# Mutational analysis of a minibinder against a Sphingopyxis antitoxin-domain protein

The target is the antitoxin Xre/MbcA/ParS-like toxin-binding domain-containing protein from Sphingopyxis.

Target sequence: MTDDRRRLSAPALRTFLAIAGLWRLTGEQQRLILGSPSRSAYSRWRKRVREHREITLKENALMRISAVLGIHKGLGELFANELESVAWLHKPHSVTSFGGNPPIDLIADGTLEGPMTVRRFVDAARGGLYMPPTSEEANVTPYEDSEIIFE

Starting binder sequence: MTSQEMLDLTKTVAEISMGPIKKNGSPKDELPFNIKEFNTLLDLIEKFLPEAGTEEDKKHMEKLKKDVENMVKILKSM

Here is the predicted structure of the unmutated complex.
């Protein structure tokens, strides 16, 4: 387990960094998502990853990365293109789960629960999209009709 | 982290790394990992494959393993 965590940490962070670029996250947002490593520690991690060297992240940081990666993958299933997925993250939503704020604010609020909440929301929406018409707004028709858009 | 959480993270890292575009249009020029790093992912996929909770997850992980193996072959041929 400790060896597995070590072996997975650099690949996980490299993947997170690619997503951070796609989502246009600031360095501060990135650190908040990862559990607030110092600027110097984060700079060293990025350098080592860029050089294809190993790092070892704490389990809490890996859980945060896992949530972000899951959100990214789930959004790819929900939206036709990445521009729509990224736009969804940055727009305020009236859904009470997000408190009227953009989902990205919850993802980068510094807590583990923030990204987990967004991940659970996205996972639930995917389940409705791939489930029989008992899901909320998935039920336009059960056959190849239009895709469902979240607000 | 539980074995299931490690499986989920390993799966998602590998799936995203196999995506068609990270920065550029060329698959081989855009791959985020070198051969050693992809082989590490293969080892982890193999290790955690028995922890898959459903038959569908197992099939998905086996397809993913095959895709990563093919990517490694492509990289070695360069």
């Amino acid at each position: 387990m400790t060896d597995d965590r070590r072996r997975l940490s650099a690949p996980a962070l490299r993947t997170f960094l690619a997503i951070a670029g796609l989502w246009r996250l600031t360095g501060e947002q990135q650190r908040l998502i990862l559990g607030s490593p110092s600027r110097s520690a984060y700079s060293r991690w990025r350098k080592r990853v860029r050089e294809h060297r190993e790092i070892t992240l704490k389990e809490n940081a890996l859980m945060r990365i896992s949530a972000v990666l899951g959100i990214h993958k789930g959004l790819g299933e929900l939206f036709a293109n990445e521009l729509e997925s990224v736009a969804w993250l940055h727009k305020p939503h009236s859904v009470t789960s997000f408190g009227g704020n953009p989902p990205i604010d919850l993802i980068a609020d510094g807590t583990l629960e923030g990204p987990m909440t967004v991940r659970r929301f996205v996972d639930a929406a995917r389940g409705g999209l791939y489930m029989p018409p008992t899901s909320e707004e998935a039920n336009v028709t059960p056959y190849e009709d239009s895709e469902i858009i979240f607000e | 982290m539980t074995s299931q959480e490690m499986l989920d993270l390993t799966k998602t890292v590998a799936e995203i790394s196999m995506g068609p575009i990270k920065k550029n249009g060329s698959p081989k020029d855009e791959l985020p990992f070198n051969i050693k790093e992809f082989n590490t992912l293969l080892d982890l996929i193999e290790k955690f494959l028995p922890e898959a909770g459903t038959e569908e997850d197992k099939k998905h992980m086996e397809k993913l393993k095959k895709d990563v193996e093919n990517m490694v072959k492509i990289l070695k041929s360069m």

All structures and binding outcomes here are computed predictions, and none has been tested by experiment.

## 1. Trial with M1R and M6N

Binder M1, just before helix 1, lies against target E59, L62 and M63 and hydrogen-bonds to E59 through its backbone. Binder M6, in helix 1, touches target D4. Mutating both is predicted to be strongly deleterious, so the starting binder remains the working design. R1 has no lasting contact, and N6 only grazes target L8. Losing the nonpolar contact with L62 and M63 is a plausible cause, although neither mutation is isolated.

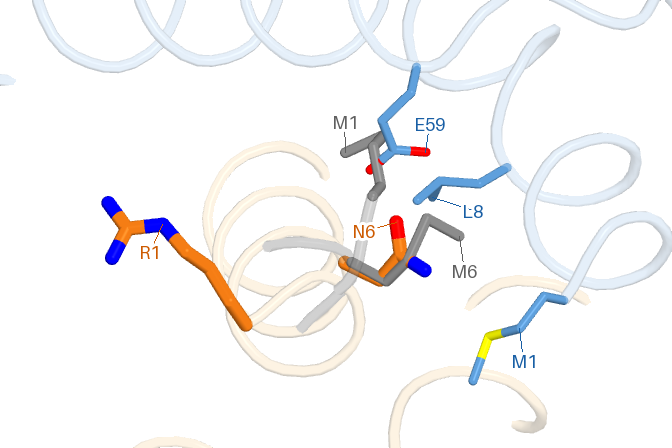
M1R and M6N with target M1, L8 and E59, the old binder overlaid on the new pose (old side chains gray, new ones orange, target residues blue). In every panel, a dashed line is a polar contact in that particular model; the text goes by what most predictions agree on, which may be fewer bonds.

## 2. Trial with G19N and N24E

Binder G19 and N24 belong to helix 1, and neither contacts the target consistently. The double mutant is predicted to bind better and becomes the working design. The new side chains also stay off the target, but binder I21 gains contact with target A18, I19 and L22, while binder P32 loses contact with target R14. The benefit is probably indirect, perhaps through how helix 1 sits.

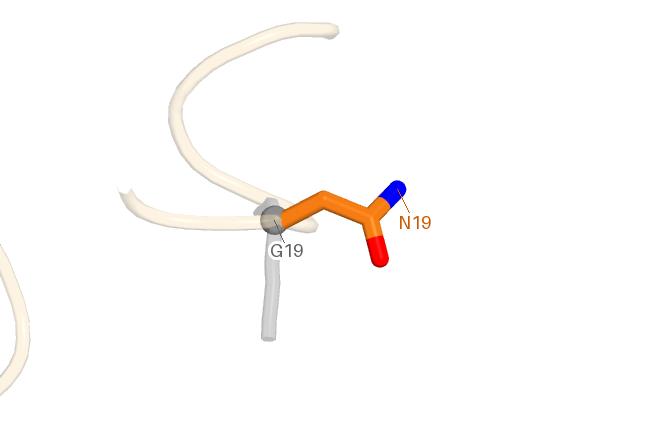
G19N, with no target residue near enough to be drawn.

## 3. Trial with T12D, P20R and D43E

In binder helix 1, T12 touches target L69 and P20 has no regular partner. In helix 2, D43 forms a salt bridge with target R7. The three mutations are predicted to stabilize the complex and are carried forward into the working design.

D12 keeps L69 and adds a salt bridge to target K73, R20 rests against target A18, and E43 still pairs with R7. Binder S17 and E30 gain hydrogen bonds to target T15 and H52, respectively. The new charge pair may contribute, as may removing a proline that interrupts helical hydrogen bonding.

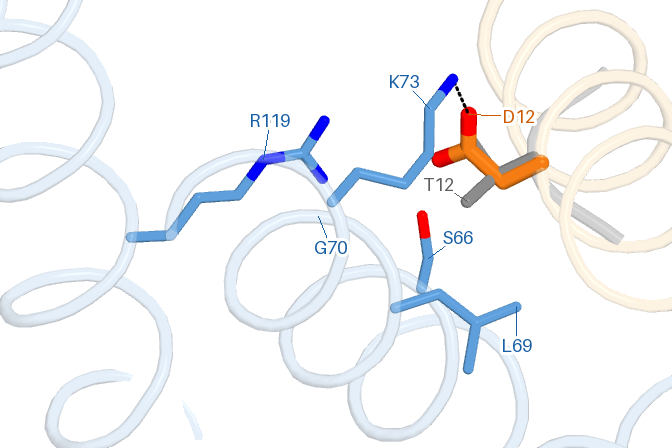
T12D with target S66, L69, G70, K73 and R119.

## 4. Trial with D12Q, V13A and R20L

Along binder helix 1, D12 contacts target L69 and K73, V13 fits against target P11 and A12, and R20 meets target A18. The variant scores far below the working design. Q12 trades the salt bridge for hydrogen bonds to target S66 and R119, while A13 and L20 make only glancing contacts. Alanine is probably too small to fill the space beside P11 and A12, though the other mutations may share the cost.

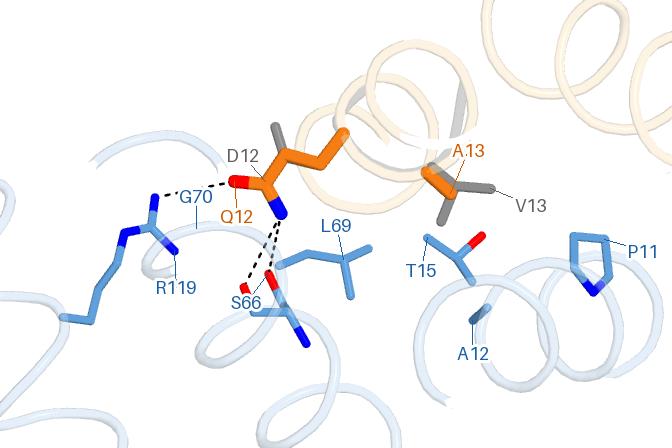
D12Q and V13A with target P11, A12, T15, S66, L69, G70 and R119.

## 5. Trial with I16N and E37V

Binder I16 sits among target T15, L69, H72 and K73. Binder E37, in helix 2 of the working design, touches target P11 and forms a salt bridge with R14. The pair is predicted to destabilize the complex severely and is discarded. The binder moves, leaving N16 hydrogen-bonded to target K91 and V37 brushing target E77 and L78. A polar amide likely substitutes poorly for isoleucine beside L69, but the lost salt bridge could also matter.

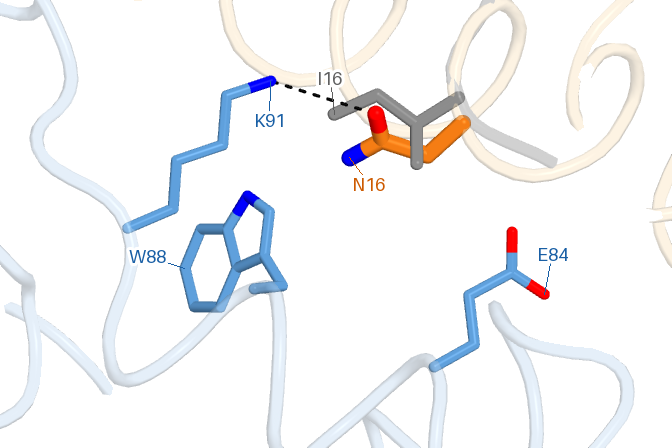
I16N with target E84, W88 and K91, the old binder overlaid on the new pose.

## 6. Trial with M1L and R20Y

Binder M1 contacts target E59, L62 and M63, and binder R20 contacts target A18. This variant is predicted to bind much worse and is not kept. Both new residues retain those partners, although binder E30 and F33 lose target H52 and binder E37 loses target P11. Contacts at the mutated positions do not explain so large a drop.

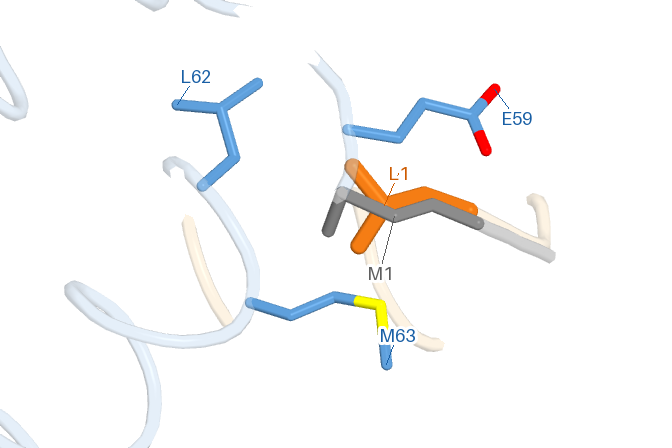
M1L with target E59, L62 and M63.

## 7. Trial with M1I, D12N and F33Y

Binder M1 lies on the target patch around M63, binder D12 pairs with target K73, and binder F33, in helix 2, touches target H52. The combination is predicted to be neutral, leaving the working design unchanged. I1 keeps E59 and M63 but not L62, and Y33 keeps H52. N12 touches L69 and K73 without a salt bridge, while binder D8 gains one with target R119. A charge at position 12 therefore appears dispensable here.

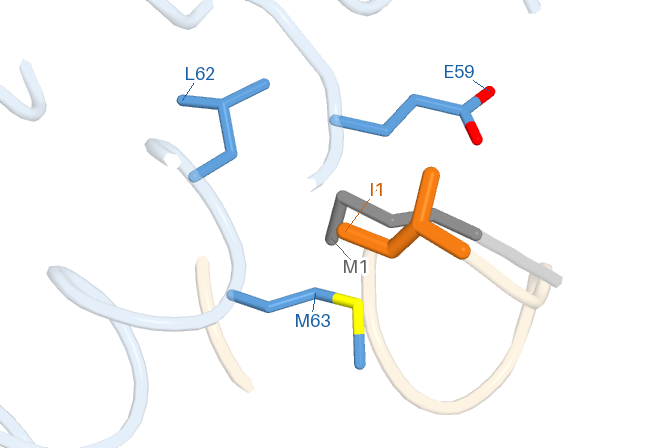
M1I with target E59, L62 and M63.

## 8. Trial with V13Y, I16Y and R20F

Binder V13, I16 and R20 line one face of helix 1, meeting target P11 and A12, the region around L69, and A18, respectively. Making all three aromatic is expected to hurt greatly, and the variant is dropped. Y13 reaches target L8, A12, I65 and L69, but Y16 loses L69, H72 and K73, and F20 leaves the target. The rings are probably too bulky for this close fit between helices.

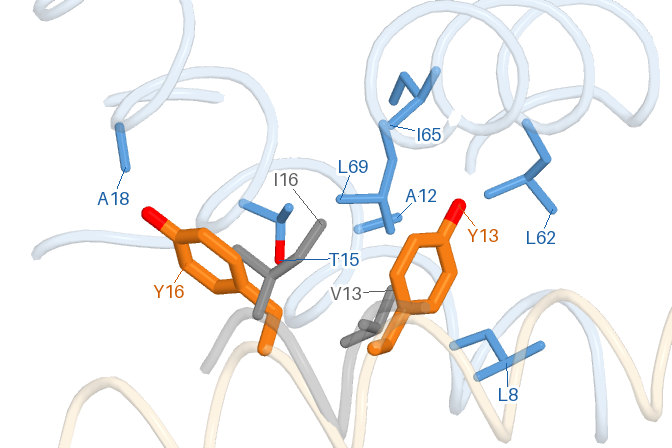
V13Y and I16Y with target L8, A12, T15, A18, L62, I65 and L69.

## 9. Trial with L9V and E30I

Binder L9, in helix 1, contacts target L8, L62 and S66, and binder E30, in helix 2, hydrogen-bonds to target H52. The mutant scores below the working design. The shorter V9 no longer reaches L62, and I30, whose side chain cannot hydrogen-bond, loses the target altogether. Either loss could account for the result.

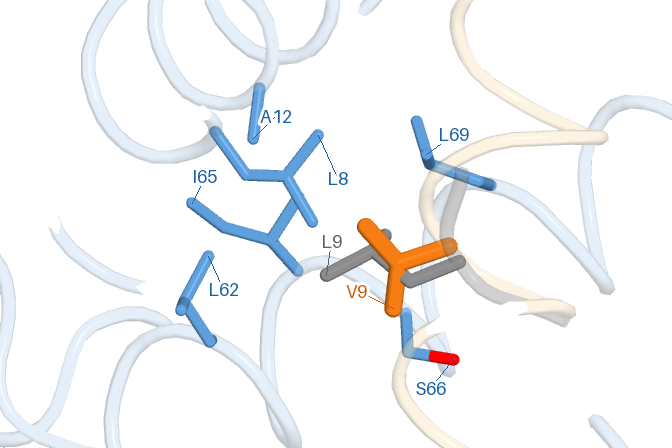
L9V with target L8, A12, L62, I65, S66 and L69.

## 10. Trial with M6F, L41K and E43L

In the working design, M6 touches target M1, D4 and L8. In helix 2, binder L41 skims target L8 and P11, and binder E43 pairs with target R7. These mutations are predicted to be highly deleterious and are rejected. The binder repositions, and none of the new residues holds a contact. Placing lysine near nonpolar L8 and P11, or removing the acid opposite R7, may disrupt the fit of helix 2.

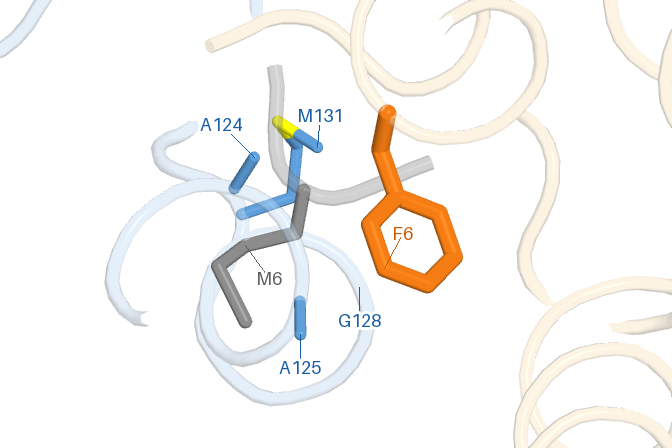
M6F with target A124, A125, G128 and M131, the old binder overlaid on the new pose.

## 11. Trial with F33L, K47R and F48W

Along binder helix 2, F33 touches target H52, K47 forms a salt bridge with target D4, and F48 lies against target M1 and D4. The variant is predicted to bind worse and is set aside. R47 and W48 keep their partners, but R47 also approaches the like-charged target R7. L33 moves to target P11 and R14, and binder E37 loses both. Repulsion or this rearrangement could be responsible.

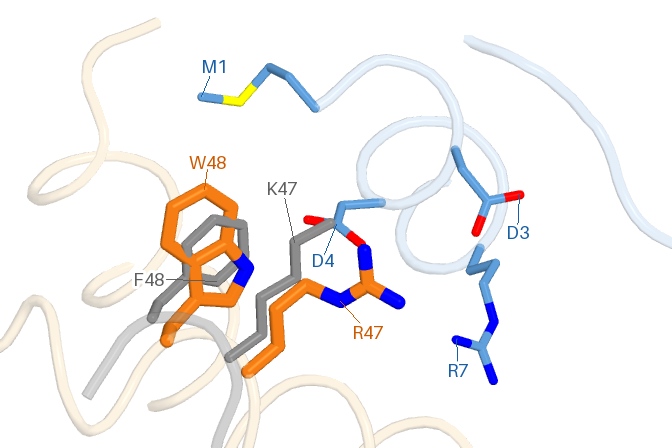
K47R and F48W with target M1, D3, D4 and R7.

## 12. Trial with S3V, F33H and L44R

Binder S3, early in helix 1, grazes target M1. Binder F33 meets target H52, and binder L44, in helix 2, contacts target D4, R7 and L8. The mutant scores level with the working design, which is retained. V3 makes no lasting contact, and H33 stays with H52. R44 forms a salt bridge with D4 but lies close to R7, so attraction and repulsion may cancel.

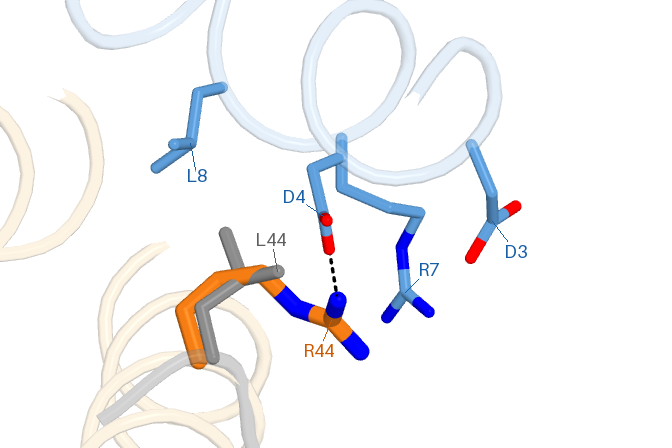
L44R with target D3, D4, R7 and L8.

## 13. Trial with M6D and F33Y

Binder M6 rests against target M1, D4 and L8, and binder F33 against target H52. The mutations are expected neither to help nor to hurt, and are not adopted. Y33 keeps H52, while D6 exchanges the old contacts for a salt bridge with target R5. Position 6 can apparently be polar, which points toward M1R as the more damaging mutation in trial 1.

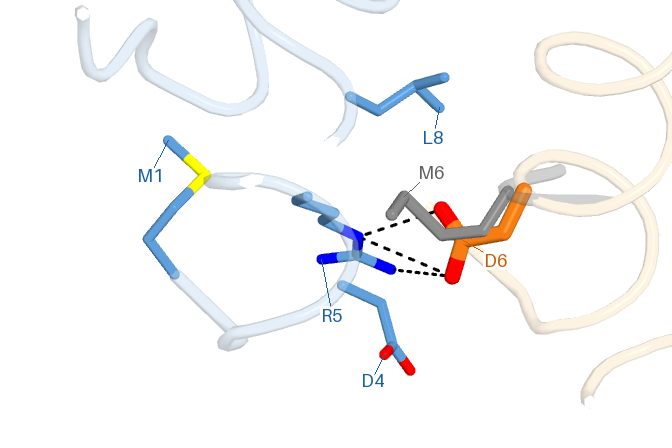
M6D with target M1, D4, R5 and L8.

## 14. Trial with Q4K and L9M

Binder Q4, in helix 1, has no consistent partner, whereas binder L9 meets target L8, L62 and S66. The pair is predicted to be neutral, and the working design stands. K4 remains off the target. M9 retains the leucine's contacts and adds target I65, suggesting that a long nonpolar side chain preserves the reach that valine lacks.

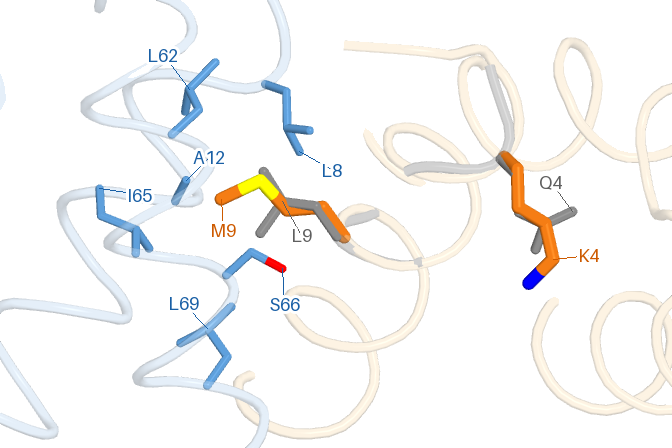
L9M and Q4K with target L8, A12, L62, I65, S66 and L69.

## 15. Trial with F33H, E37V and L44V

On binder helix 2, F33 contacts target H52, E37 contacts target P11 and R14, and L44 contacts target D4, R7 and L8. Predicted binding is about the same, so the mutations are not kept. H33 hydrogen-bonds to H52, V37 retains only P11, and V44 only L8. A new hydrogen bond from binder N34 to R14 may offset the lost salt bridge. Tolerance of E37V here implicates I16N in trial 5.

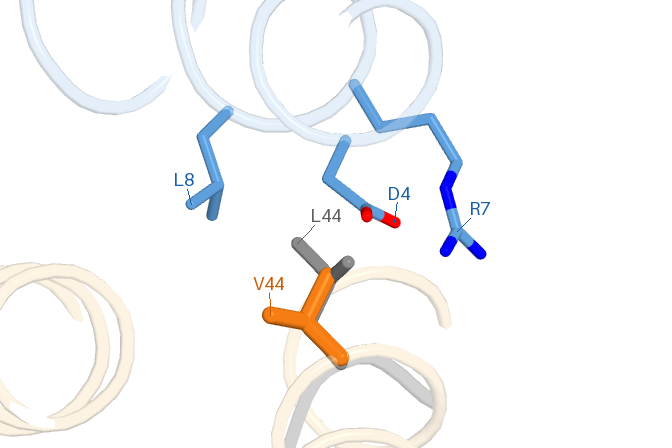
L44V with target D4, R7 and L8.

## 16. Trial with M6F and F33Y

Binder M6 touches target M1, D4 and L8, and binder F33 touches target H52. This variant scores on a par with the working design and does not replace it. F6 keeps the methionine's partners and adds target R5, while Y33 stays on H52. Since a ring fits at position 6, L41K or E43L more likely drives the loss in trial 10.

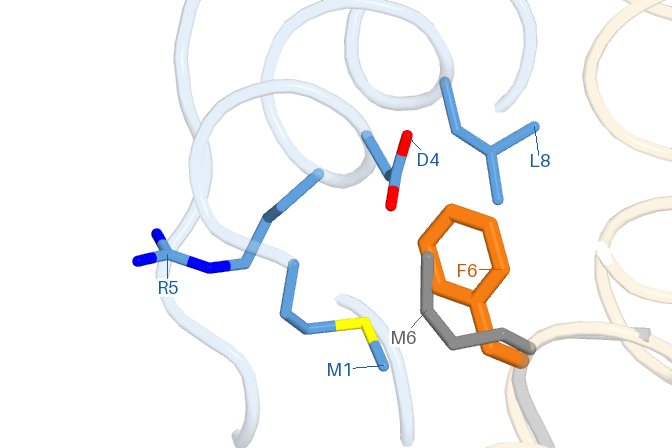
M6F with target M1, D4, R5 and L8.

## 17. Trial with D12L and E37T

Binder D12 and E37 form salt bridges with target K73 and R14, respectively. Replacing both is predicted to be neutral, and the working design is unchanged. L12 lies against target L69, G70 and K73, and T37 keeps target P11. Nonpolar contact may compensate for the lost charge pairs. This tolerance at position 12 shifts suspicion in trial 4 toward V13A or R20L.

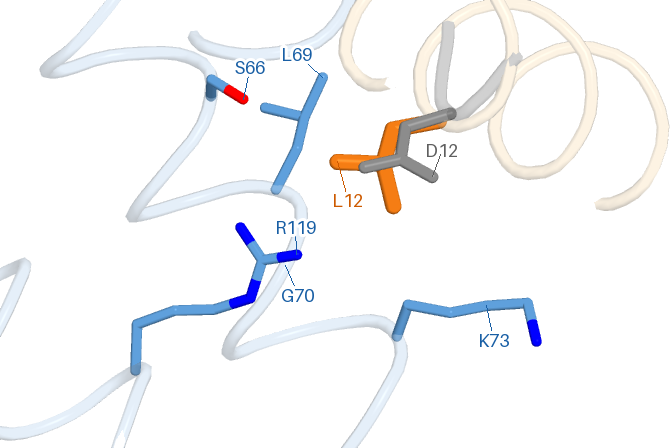
D12L with target S66, L69, G70, K73 and R119.

## 18. Trial with N19G, E43D and K63I

Binder N19, in helix 1, and K63, in helix 3, have no regular target partners, while binder E43 pairs with target R7. The variant is predicted to bind about equally well and is not adopted. G19 and I63 stay off the target, and D43 keeps the salt bridge, so either acid seems to serve. The two reversions suggest that G19N and D43E are not essential to the earlier gains.

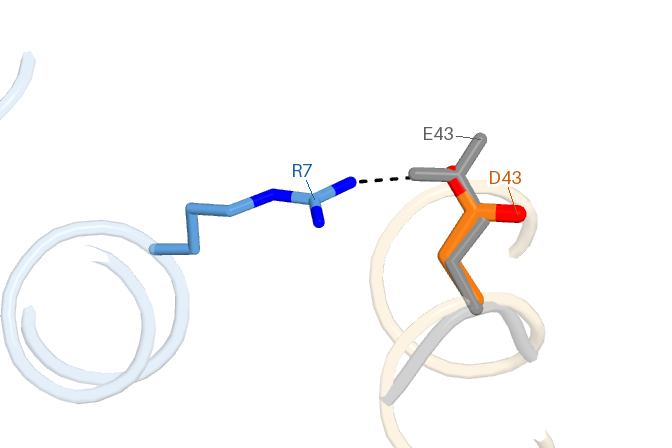
E43D with target R7.

## Final design and interface requirements

The best design is the one from trial 3, which carries T12D, G19N, P20R, N24E and D43E. It is predicted to bind better than the starting binder, with a confidently modelled interface.

Final binder sequence: MTSQEMLDLTKDVAEISMNRIKKEGSPKDELPFNIKEFNTLLELIEKFLPEAGTEEDKKHMEKLKKDVENMVKILKSM

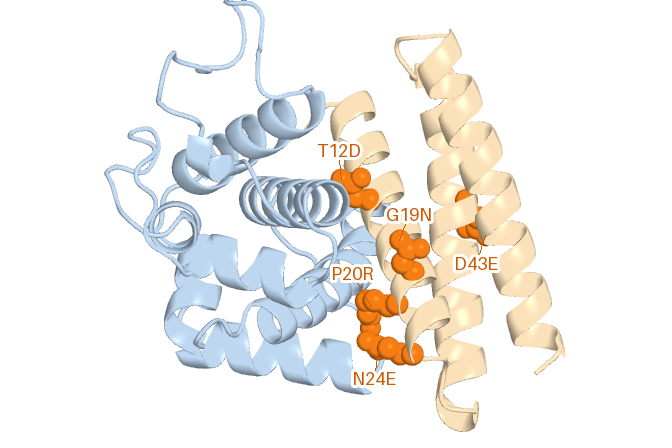
The final complex, with the target pale blue, the binder pale orange and side chains that differ from the start shown as orange spheres.

The predictions favor a closely fitted nonpolar face on binder helix 1: leucine or methionine at position 9 against target L8 and L62, valine at 13 against target P11 and A12, and isoleucine at 16 against target T15, L69 and H72. Binder position 1 suits methionine or isoleucine beside target M63. Arginine is favored at 20, near target A18. Every variant replacing it scores far lower, although each also carries other mutations.

On helix 2, the predictions favor an acid at binder position 43 opposite target R7, with L41 retained. The best design also pairs binder K47 with target D4 and binder E30 with target H52. Binder positions 6, 12, 37 and 44 accept varied chemistry, and 33 accepts phenylalanine, tyrosine or histidine.

Subject to the caveat that no mutation is tested alone, the predictions argue against arginine at binder position 1, smaller residues at 9 or 13, aromatic rings at 13 and 16, a polar residue at 16, and lysine at 41 combined with loss of the acid at 43.